Interviewer: What is the target, and where is its site?

Designer: It is an HTH hxlR-type domain-containing protein from a Thermoprotei archaeon, possibly just one domain. The site spans strands, loops and nearby helices. Nothing here is measured in a lab; structures and outcomes alike are computed.

Interviewer: The target sequence is: MKREFWRALRVAEPFTASYIYEILLEISKGPKRFVDLKEACPNEKTRSKRLKELLRKQLIKAVVLEDPFNRPRIFYVLTEKGDRVLSALRKLREVCVEKG

The starting binder, a nanobody, is: QVQLVESGGGSVQAGGSLRLSCAASGSIKNIVWMGWFRQAPGKEREGVAALYIGDGDTYYADSVKGRFTVSLDNAKNTVYLQMNSLKPEDTALYYCAARIIYARSGTDAIPEYYWGQGTQVTVSA

Structure prediction before any mutation:
């Protein structure tokens, strides 16, 4: 196996951290608020930390919208890079949990 | 792209009831909330009721609280506005609206509003 491959695996470690797949999967279904991710990541401190990591790595974006009564809401949406990372994680997960 | 089709408008006497429907089709997974607006002649369009798709939470203008109920049928992708105890001041063109966020390649997530054509509600004294 080439050194570039092993380097890529280590770079991928933050993307395999707890709840990253579950959060990305939920956001891929449509825009999500912080509270909408409770089932994917129940602990609020962990959820906040994971969302910050995903934002910093540009896998998601935060969008502020006002509702019809002018109250601001924050929604997380998947970026193109986030979609590619999710697809790679999905393939990896399928291989690792596949039954023979 | 989303299409919204309203129905259920009409004329009714004060104290009566009507139920408006708004069926959504197209790229509906990106809808964050759906709602109803109304515009009477010579007045600005105002929000009437809204429903957040994620948790079903609902919001109402003060003038309609207790009389109007917004609801969602997920199986039909249809939002309803049940209007009870109608008053002449409820007379207006009622619009269904959907708020959508598209995730775009690169740098931008683009929020958009989609509107129905409107359905007339007329309440006679």
């Amino acid at each position: 196996m080439k050194r570039e491959f092993w380097r890529a695996l280590r770079v991928a470690e933050p993307f395999t951290a707890s709840y990253i797949y579950e959060i990305l999967l939920e956001i891929s279904k449509g825009p999500k608020r912080f509270v909408d991710l409770k089932e994917a990541c129940p602990n609020e401190k962990t959820r906040s930390k994971r969302l910050k990591e995903l934002l910093r790595k540009q896998l998601i974006k935060a969008v502020v919208l006002e509702d019809p009564f002018n109250r601001p809401r924050i929604f997380y949406v998947l970026t193109e890079k986030g979609d590619r990372v999710l697809s790679a994680l999905r393939k990896l997960r399928e291989v690792c949990v596949e039954k023979g | 792209q989303v299409q919204l089709v309203e129905s259920g408008g009409g004329s009714v006497q004060a104290g009566g009831s009507l139920r408006l429907s708004c069926a959504a089709s197209g790229s509906i997974k990106n809808i964050v909330w759906m709602g109803w607006f109304r515009q009477a002649p010579g007045k600005e369009r105002e929000g009437v009721a809204a429903l957040y798709i994620g948790d079903g939470d609902t919001y109402y203008a003060d003038s309609v609280k207790g009389r109007f109920t917004v609801s969602l049928d997920n199986a039909k992708n249809t939002v309803y506005l049940q209007m009870n105890s109608l008053k002449p001041e409820d007379t207006a063109l009622y619009y269904c609206a959907a708020r959508i966020i598209y995730a775009r390649s690169g740098t931008d997530a683009i929020p958009e509003y989609y509107w129905g054509q409107g359905t007339q509600v007329t309440v006679s004294a």

Numbering runs sequentially along each chain. What do edits compete against?

Designer: The reference, meaning the best design so far. Every edit is to the binder.

Interviewer: Is Pro111Lys, in CDR3, favourable or unfavourable for binding?

Designer: Favourable in the prediction, so it becomes the reference. Proline touches only target Leu65. Lysine keeps that, adds Val63 and hydrogen-bonds to the Val64 backbone, probably helped by its reach. Binder Ala109 also meets target Val63.

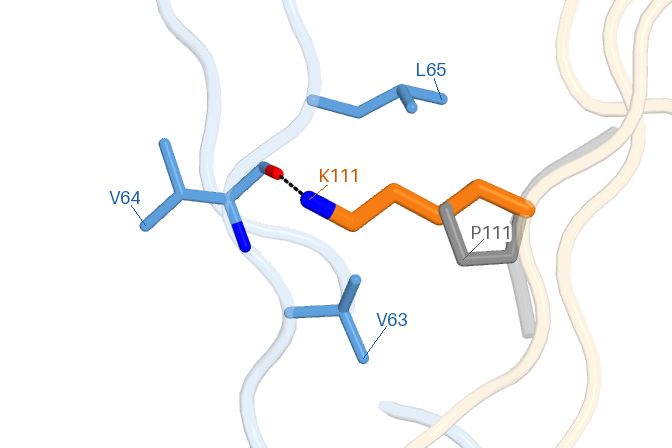
Pro111Lys by target Val63, Val64 and Leu65, with the old side chain gray, the new orange and target residues blue. The close-ups each come from a single predicted structure, whose polar contacts are dashed; the text counts only contacts that most of the models share.

Interviewer: How would you describe the impact of Thr107Gly, in CDR3?

Designer: Negligible, as modelled, so threonine stays. Both residues hydrogen-bond to target Lys61 through their backbone, which needs no side chain.

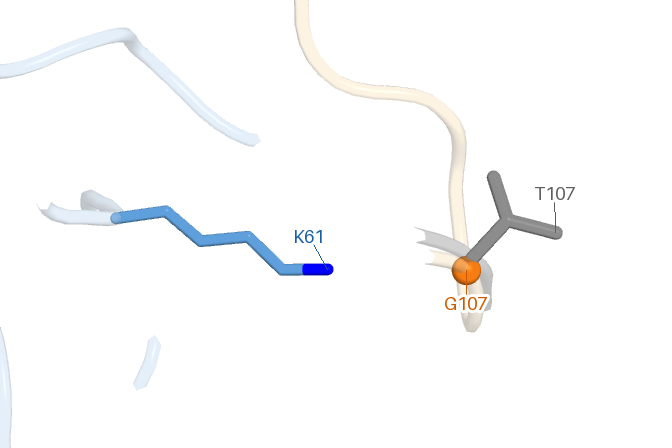
Thr107Gly by target Lys61.

Interviewer: With Tyr59Ser, in CDR2, is binding stronger or weaker?

Designer: Predicted about equal, so the reference stands. Tyrosine lies against target Phe69, Arg71 and Arg73, hydrogen-bonding to the last. Serine keeps Phe69 and bonds to Arg71, while binder Asp57 gains a salt bridge to target Arg73, perhaps compensating.

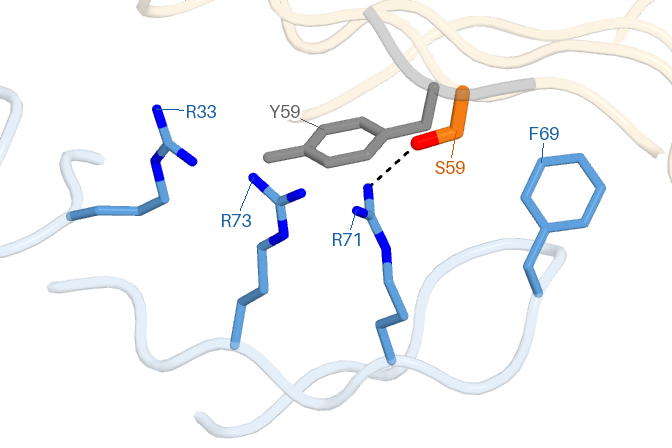
Tyr59Ser by target Phe69, Arg71 and Arg73.

Interviewer: Does Ile101Gln, in CDR3, help or hurt?

Designer: It hurts the prediction badly and is dropped. Isoleucine nestles among target Pro31, Val63, Leu65, Phe75 and Val77. Glutamine gives no reliable pose, plausibly because a polar amide suits that hydrophobic patch poorly.

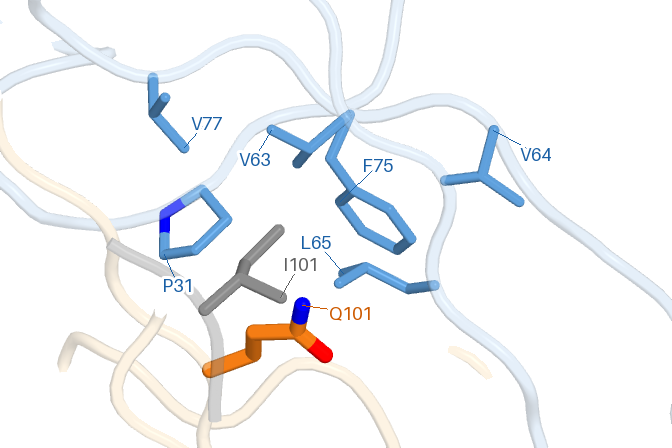
Ile101Gln by target Pro31, Val63, Leu65, Phe75 and Val77.

Interviewer: What effect does Tyr52Lys, in CDR2, have?

Designer: A negative one, the modelling says, so tyrosine stays. It contacts target Arg33, Asp67, Arg73 and Phe75 and hydrogen-bonds to Arg73. Lysine retains only Arg33, putting two positive charges together.

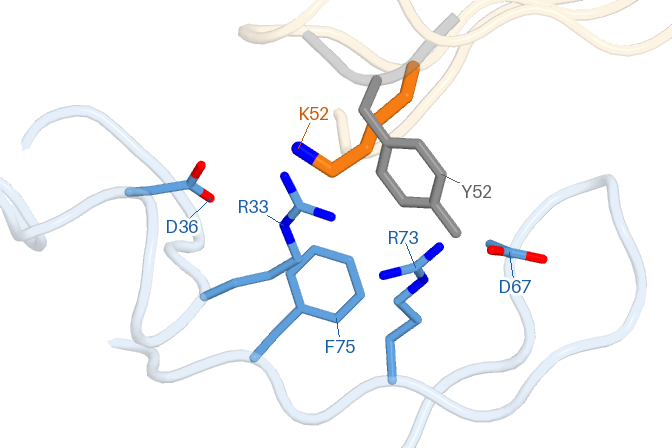
Tyr52Lys by target Arg33, Asp67, Arg73 and Phe75.

Interviewer: Does Arg99Lys, in CDR3, strengthen or weaken binding?

Designer: Binding is predicted to weaken, so arginine stays. Both touch target Leu65, and although contacts shift elsewhere, none clearly explains the loss.

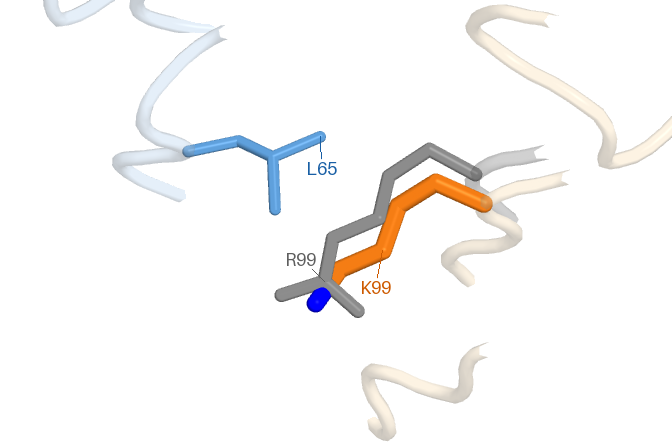
Arg99Lys by target Leu65.

Interviewer: Is Tyr59Ser + Ile101Arg favourable or unfavourable?

Designer: Very unfavourable by prediction, and discarded. With no trustworthy pose, there are no new contacts to read. Tyr59Ser alone looks neutral, so the likely cause is a bulky, charged arginine in isoleucine's hydrophobic patch.

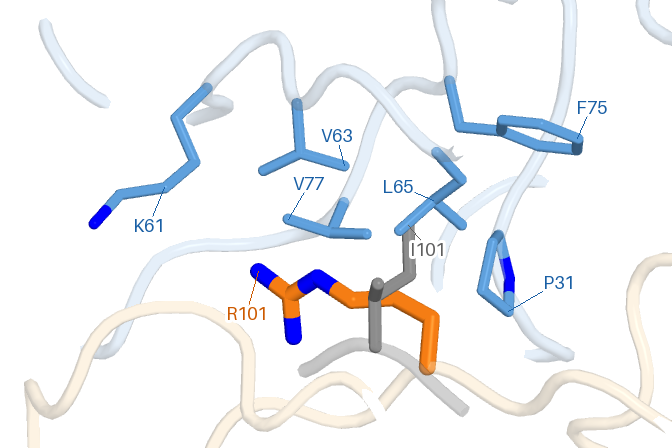
Ile101Arg by target Val63, Leu65, Phe75 and Val77.

Interviewer: What is the impact of Gly54Val + Ala103Leu?

Designer: Positive, as computed, making this the reference. In CDR2, glycine only grazes target Asp36, whereas valine rests on Lys32 and Asp36. In CDR3, leucine turns alanine's glancing contacts into packing against target Lys61, Val77 and Thr79. Both seem to fill space, but neither can be credited alone.

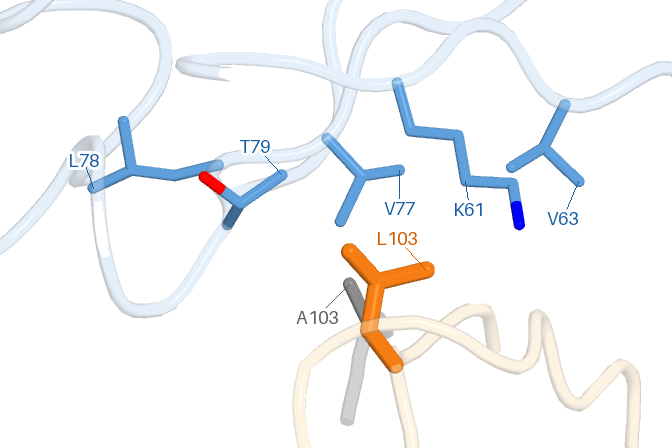
Ala103Leu by target Lys61, Val77 and Thr79.

Interviewer: Stronger or weaker with Lys29Val + Leu103Met?

Designer: Weaker in the prediction, so neither is kept. In CDR1, valine loses lysine's hydrogen bond to the target Ser28 backbone. Methionine holds target Val77 but gives up Lys61 and Thr79. Either loss could matter.

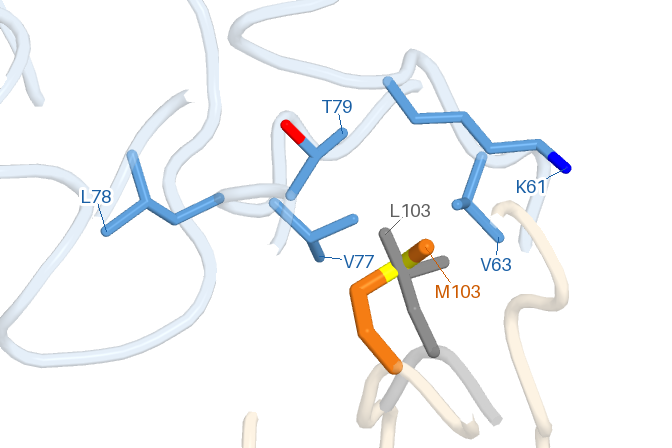
Leu103Met by target Lys61, Val77 and Thr79.

Interviewer: Is Trp33Tyr, in CDR1, good or bad for binding?

Designer: Very good: the predicted gain is large, and this becomes the reference. Tyrosine keeps tryptophan's contacts with target Leu65, Asp67 and Pro68 and trades Glu66 for Phe75. The smaller ring may fit better against the hydrophobic patch.

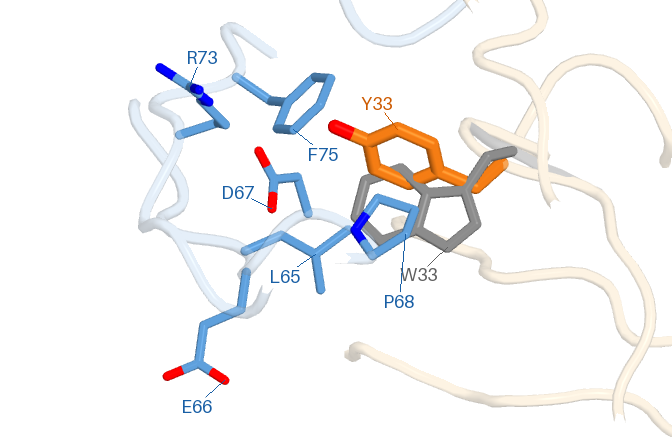
Trp33Tyr by target Leu65, Glu66, Asp67, Pro68 and Phe75.

Interviewer: How would you describe the effect of Tyr33Met + Ala50Ile?

Designer: Negative, as modelled, so the reference stands. Methionine keeps only target Pro68 of the ring's partners. In CDR2, isoleucine adds target Asp67 and Phe69 to alanine's Pro68 contact, but binder Tyr52 loses its hydrogen bond to target Asp36. The missing ring is a suspect, though the edits aren't separated.

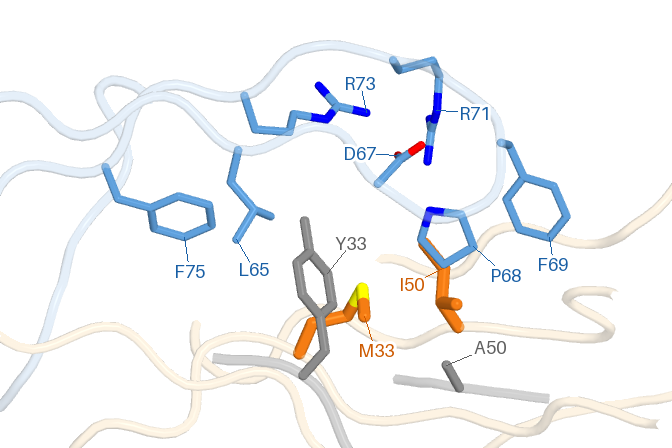
Tyr33Met + Ala50Ile by target Leu65, Asp67, Pro68, Phe69 and Phe75.

Interviewer: Which way does Val54Thr + Arg99Ser move binding?

Designer: Toward weaker, by prediction, and both are dropped. Threonine preserves valine's contacts with target Lys32 and Asp36, while serine scarcely reaches Leu65. That hints at the loss of arginine, without clearing threonine.

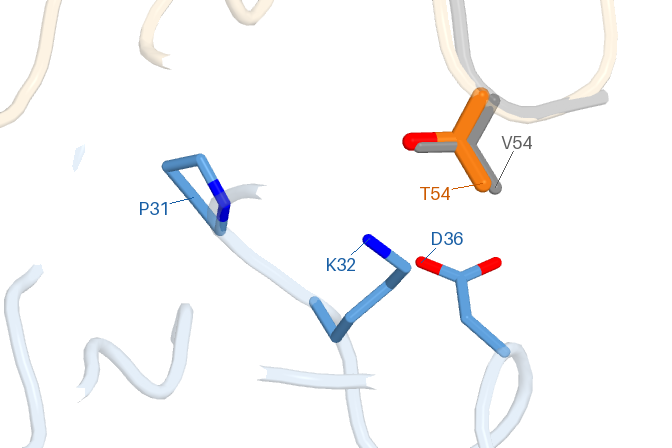
Val54Thr by target Lys32 and Asp36.

Interviewer: Is Tyr52Leu favourable or unfavourable?

Designer: Unfavourable in the modelling, so tyrosine remains. Leucine still touches target Arg33 and Phe75 but loses Asp36, to which tyrosine hydrogen-bonds in this reference. Hydrophobic bulk alone seems insufficient.

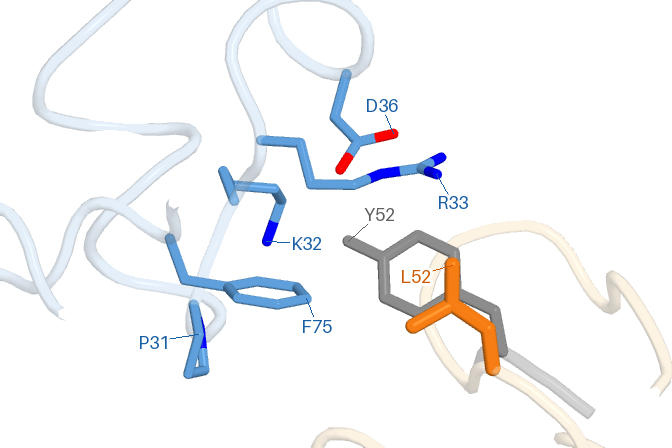
Tyr52Leu by target Arg33, Asp36 and Phe75.

Interviewer: What impact does Lys111Arg have?

Designer: Next to none is predicted, so lysine stays. Arginine gives up target Val63 but keeps Leu65 and the Val64 backbone bond. Apparently either long hydrogen-bond donor serves.

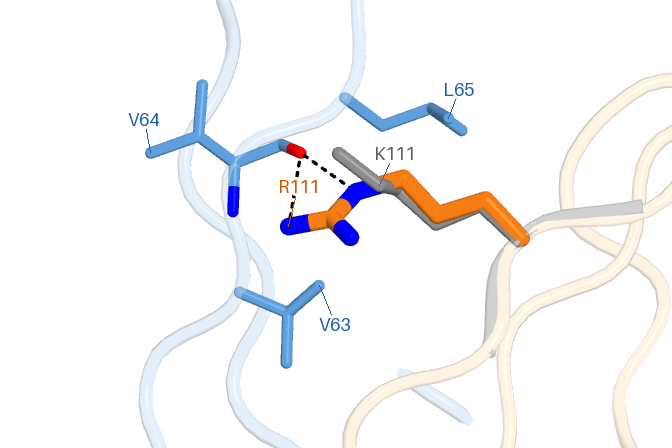
Lys111Arg by target Val63, Val64 and Leu65.

Interviewer: Does Arg99Leu bind more strongly or more weakly?

Designer: More weakly, as computed, and it is set aside. Leucine touches target Leu65 just as arginine does. Since lysine also falls short, neither that contact nor positive charge alone accounts for arginine's advantage.

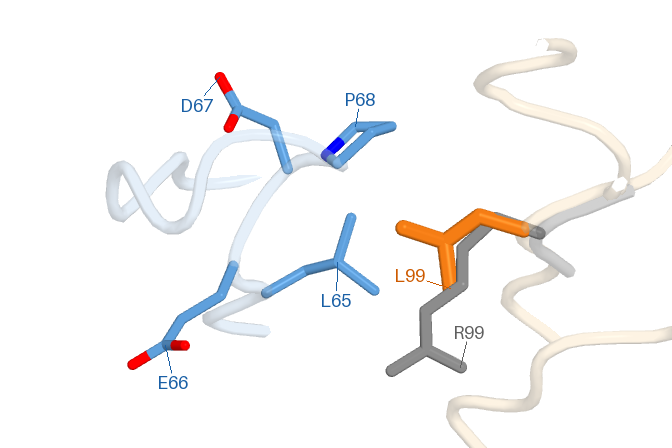
Arg99Leu by target Leu65.

Interviewer: Does Leu103Ala + Ser105Glu help or hurt?

Designer: Neither; the prediction looks neutral and the reference holds. Alanine gives up leucine's packing on target Lys61, Val77 and Thr79. In CDR3, glutamate presses against target Glu80, which serine only brushes, despite their like charges. The effects may cancel, or both may be small.

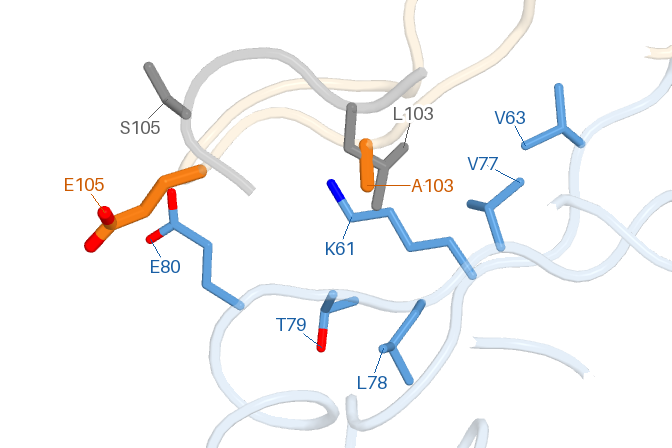
Leu103Ala + Ser105Glu by target Lys61, Val77, Thr79 and Glu80.

Interviewer: And the effect of Asp55Ser + Tyr59Phe?

Designer: Predicted to be negative, so neither is adopted. In CDR2, serine replaces aspartate's salt bridge to target Arg33 with a hydrogen bond, though binder Asp57 forms a bridge instead. Phenylalanine keeps target Asp67 and Phe69 but loses Pro68. The blame can't be divided.

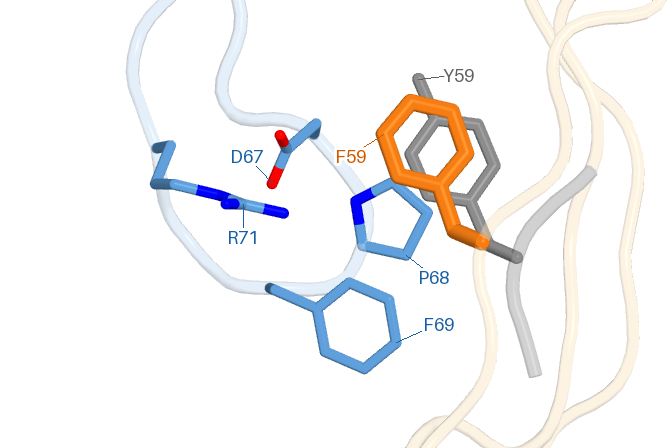
Tyr59Phe by target Asp67, Pro68 and Phe69.

Interviewer: Is binding stronger or weaker with Tyr52Asp + Thr107Asp?

Designer: Weaker, as modelled, and both are dropped. Asp52 forms a salt bridge with target Arg33 but loses the ring's packing and the Asp36 bond. Asp107 keeps its backbone bond to target Lys61, touches Thr79 and bonds to the Glu80 backbone, yet sits near that residue's negative charge. Either edit could be responsible.

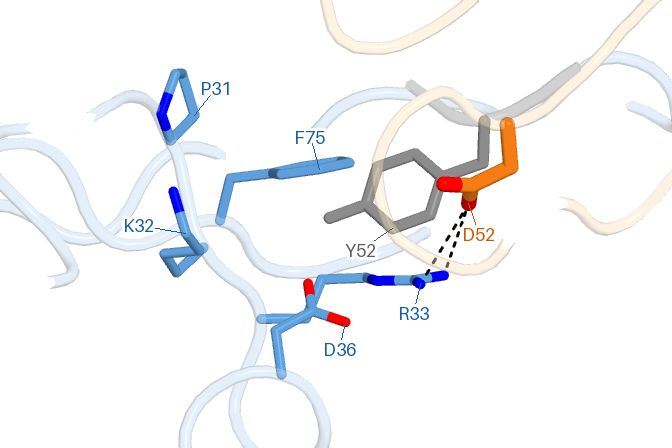
Tyr52Asp by target Arg33, Asp36 and Phe75.

Interviewer: Is Tyr59Lys favourable or unfavourable?

Designer: Unfavourable by prediction, so tyrosine stays. Lysine keeps target Phe69, loses Asp67 and Pro68, and approaches Arg71 and Arg73. Since serine is tolerated on an earlier reference, charge repulsion seems a likelier cause than the missing ring.

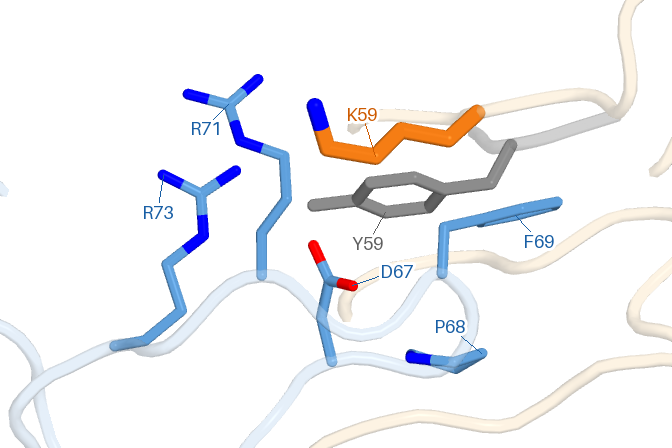
Tyr59Lys by target Phe69, Arg71 and Arg73.

Interviewer: Which design is best across all the rounds?

Designer: The one carrying Trp33Tyr + Gly54Val + Ala103Leu + Pro111Lys. It is predicted to bind far better than the start, with a confidently modelled interface.

Its sequence is: QVQLVESGGGSVQAGGSLRLSCAASGSIKNIVYMGWFRQAPGKEREGVAALYIVDGDTYYADSVKGRFTVSLDNAKNTVYLQMNSLKPEDTALYYCAARIIYLRSGTDAIKEYYWGQGTQVTVSA

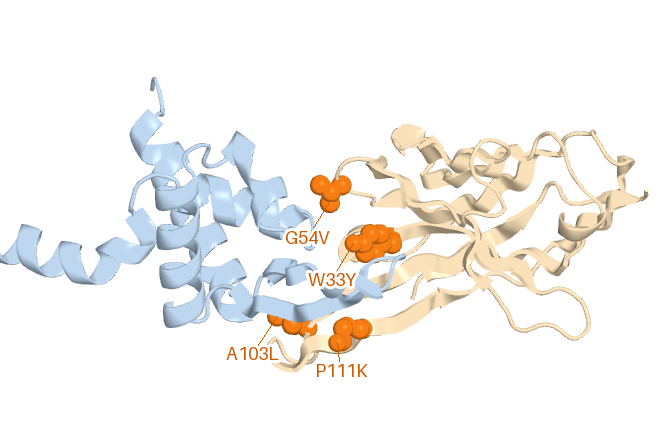
The final complex, with the target pale blue, the binder pale orange and side chains that differ from the start as orange spheres.

Interviewer: So what does this target want from a binder?

Designer: The predictions favour a hydrophobic centre flanked by tyrosines. Binder Ile101 covers the patch around target Val63, Leu65 and Phe75. Binder Tyr33 reaches that same patch, and binder Tyr52 combines ring packing with a hydrogen bond to target Asp36.

Around them, the predictions prefer lysine or arginine at binder position 111, bonding to the target Val64 backbone, and arginine at 99, for reasons the contacts leave unclear. Binder Val54 and Leu103 help as a pair, though leucine may be dispensable, and position 107 can do without a side chain.

They argue against polar or charged residues at binder position 101, giving up the ring at 52, and placing lysine at 52 or 59, beside the target's arginines.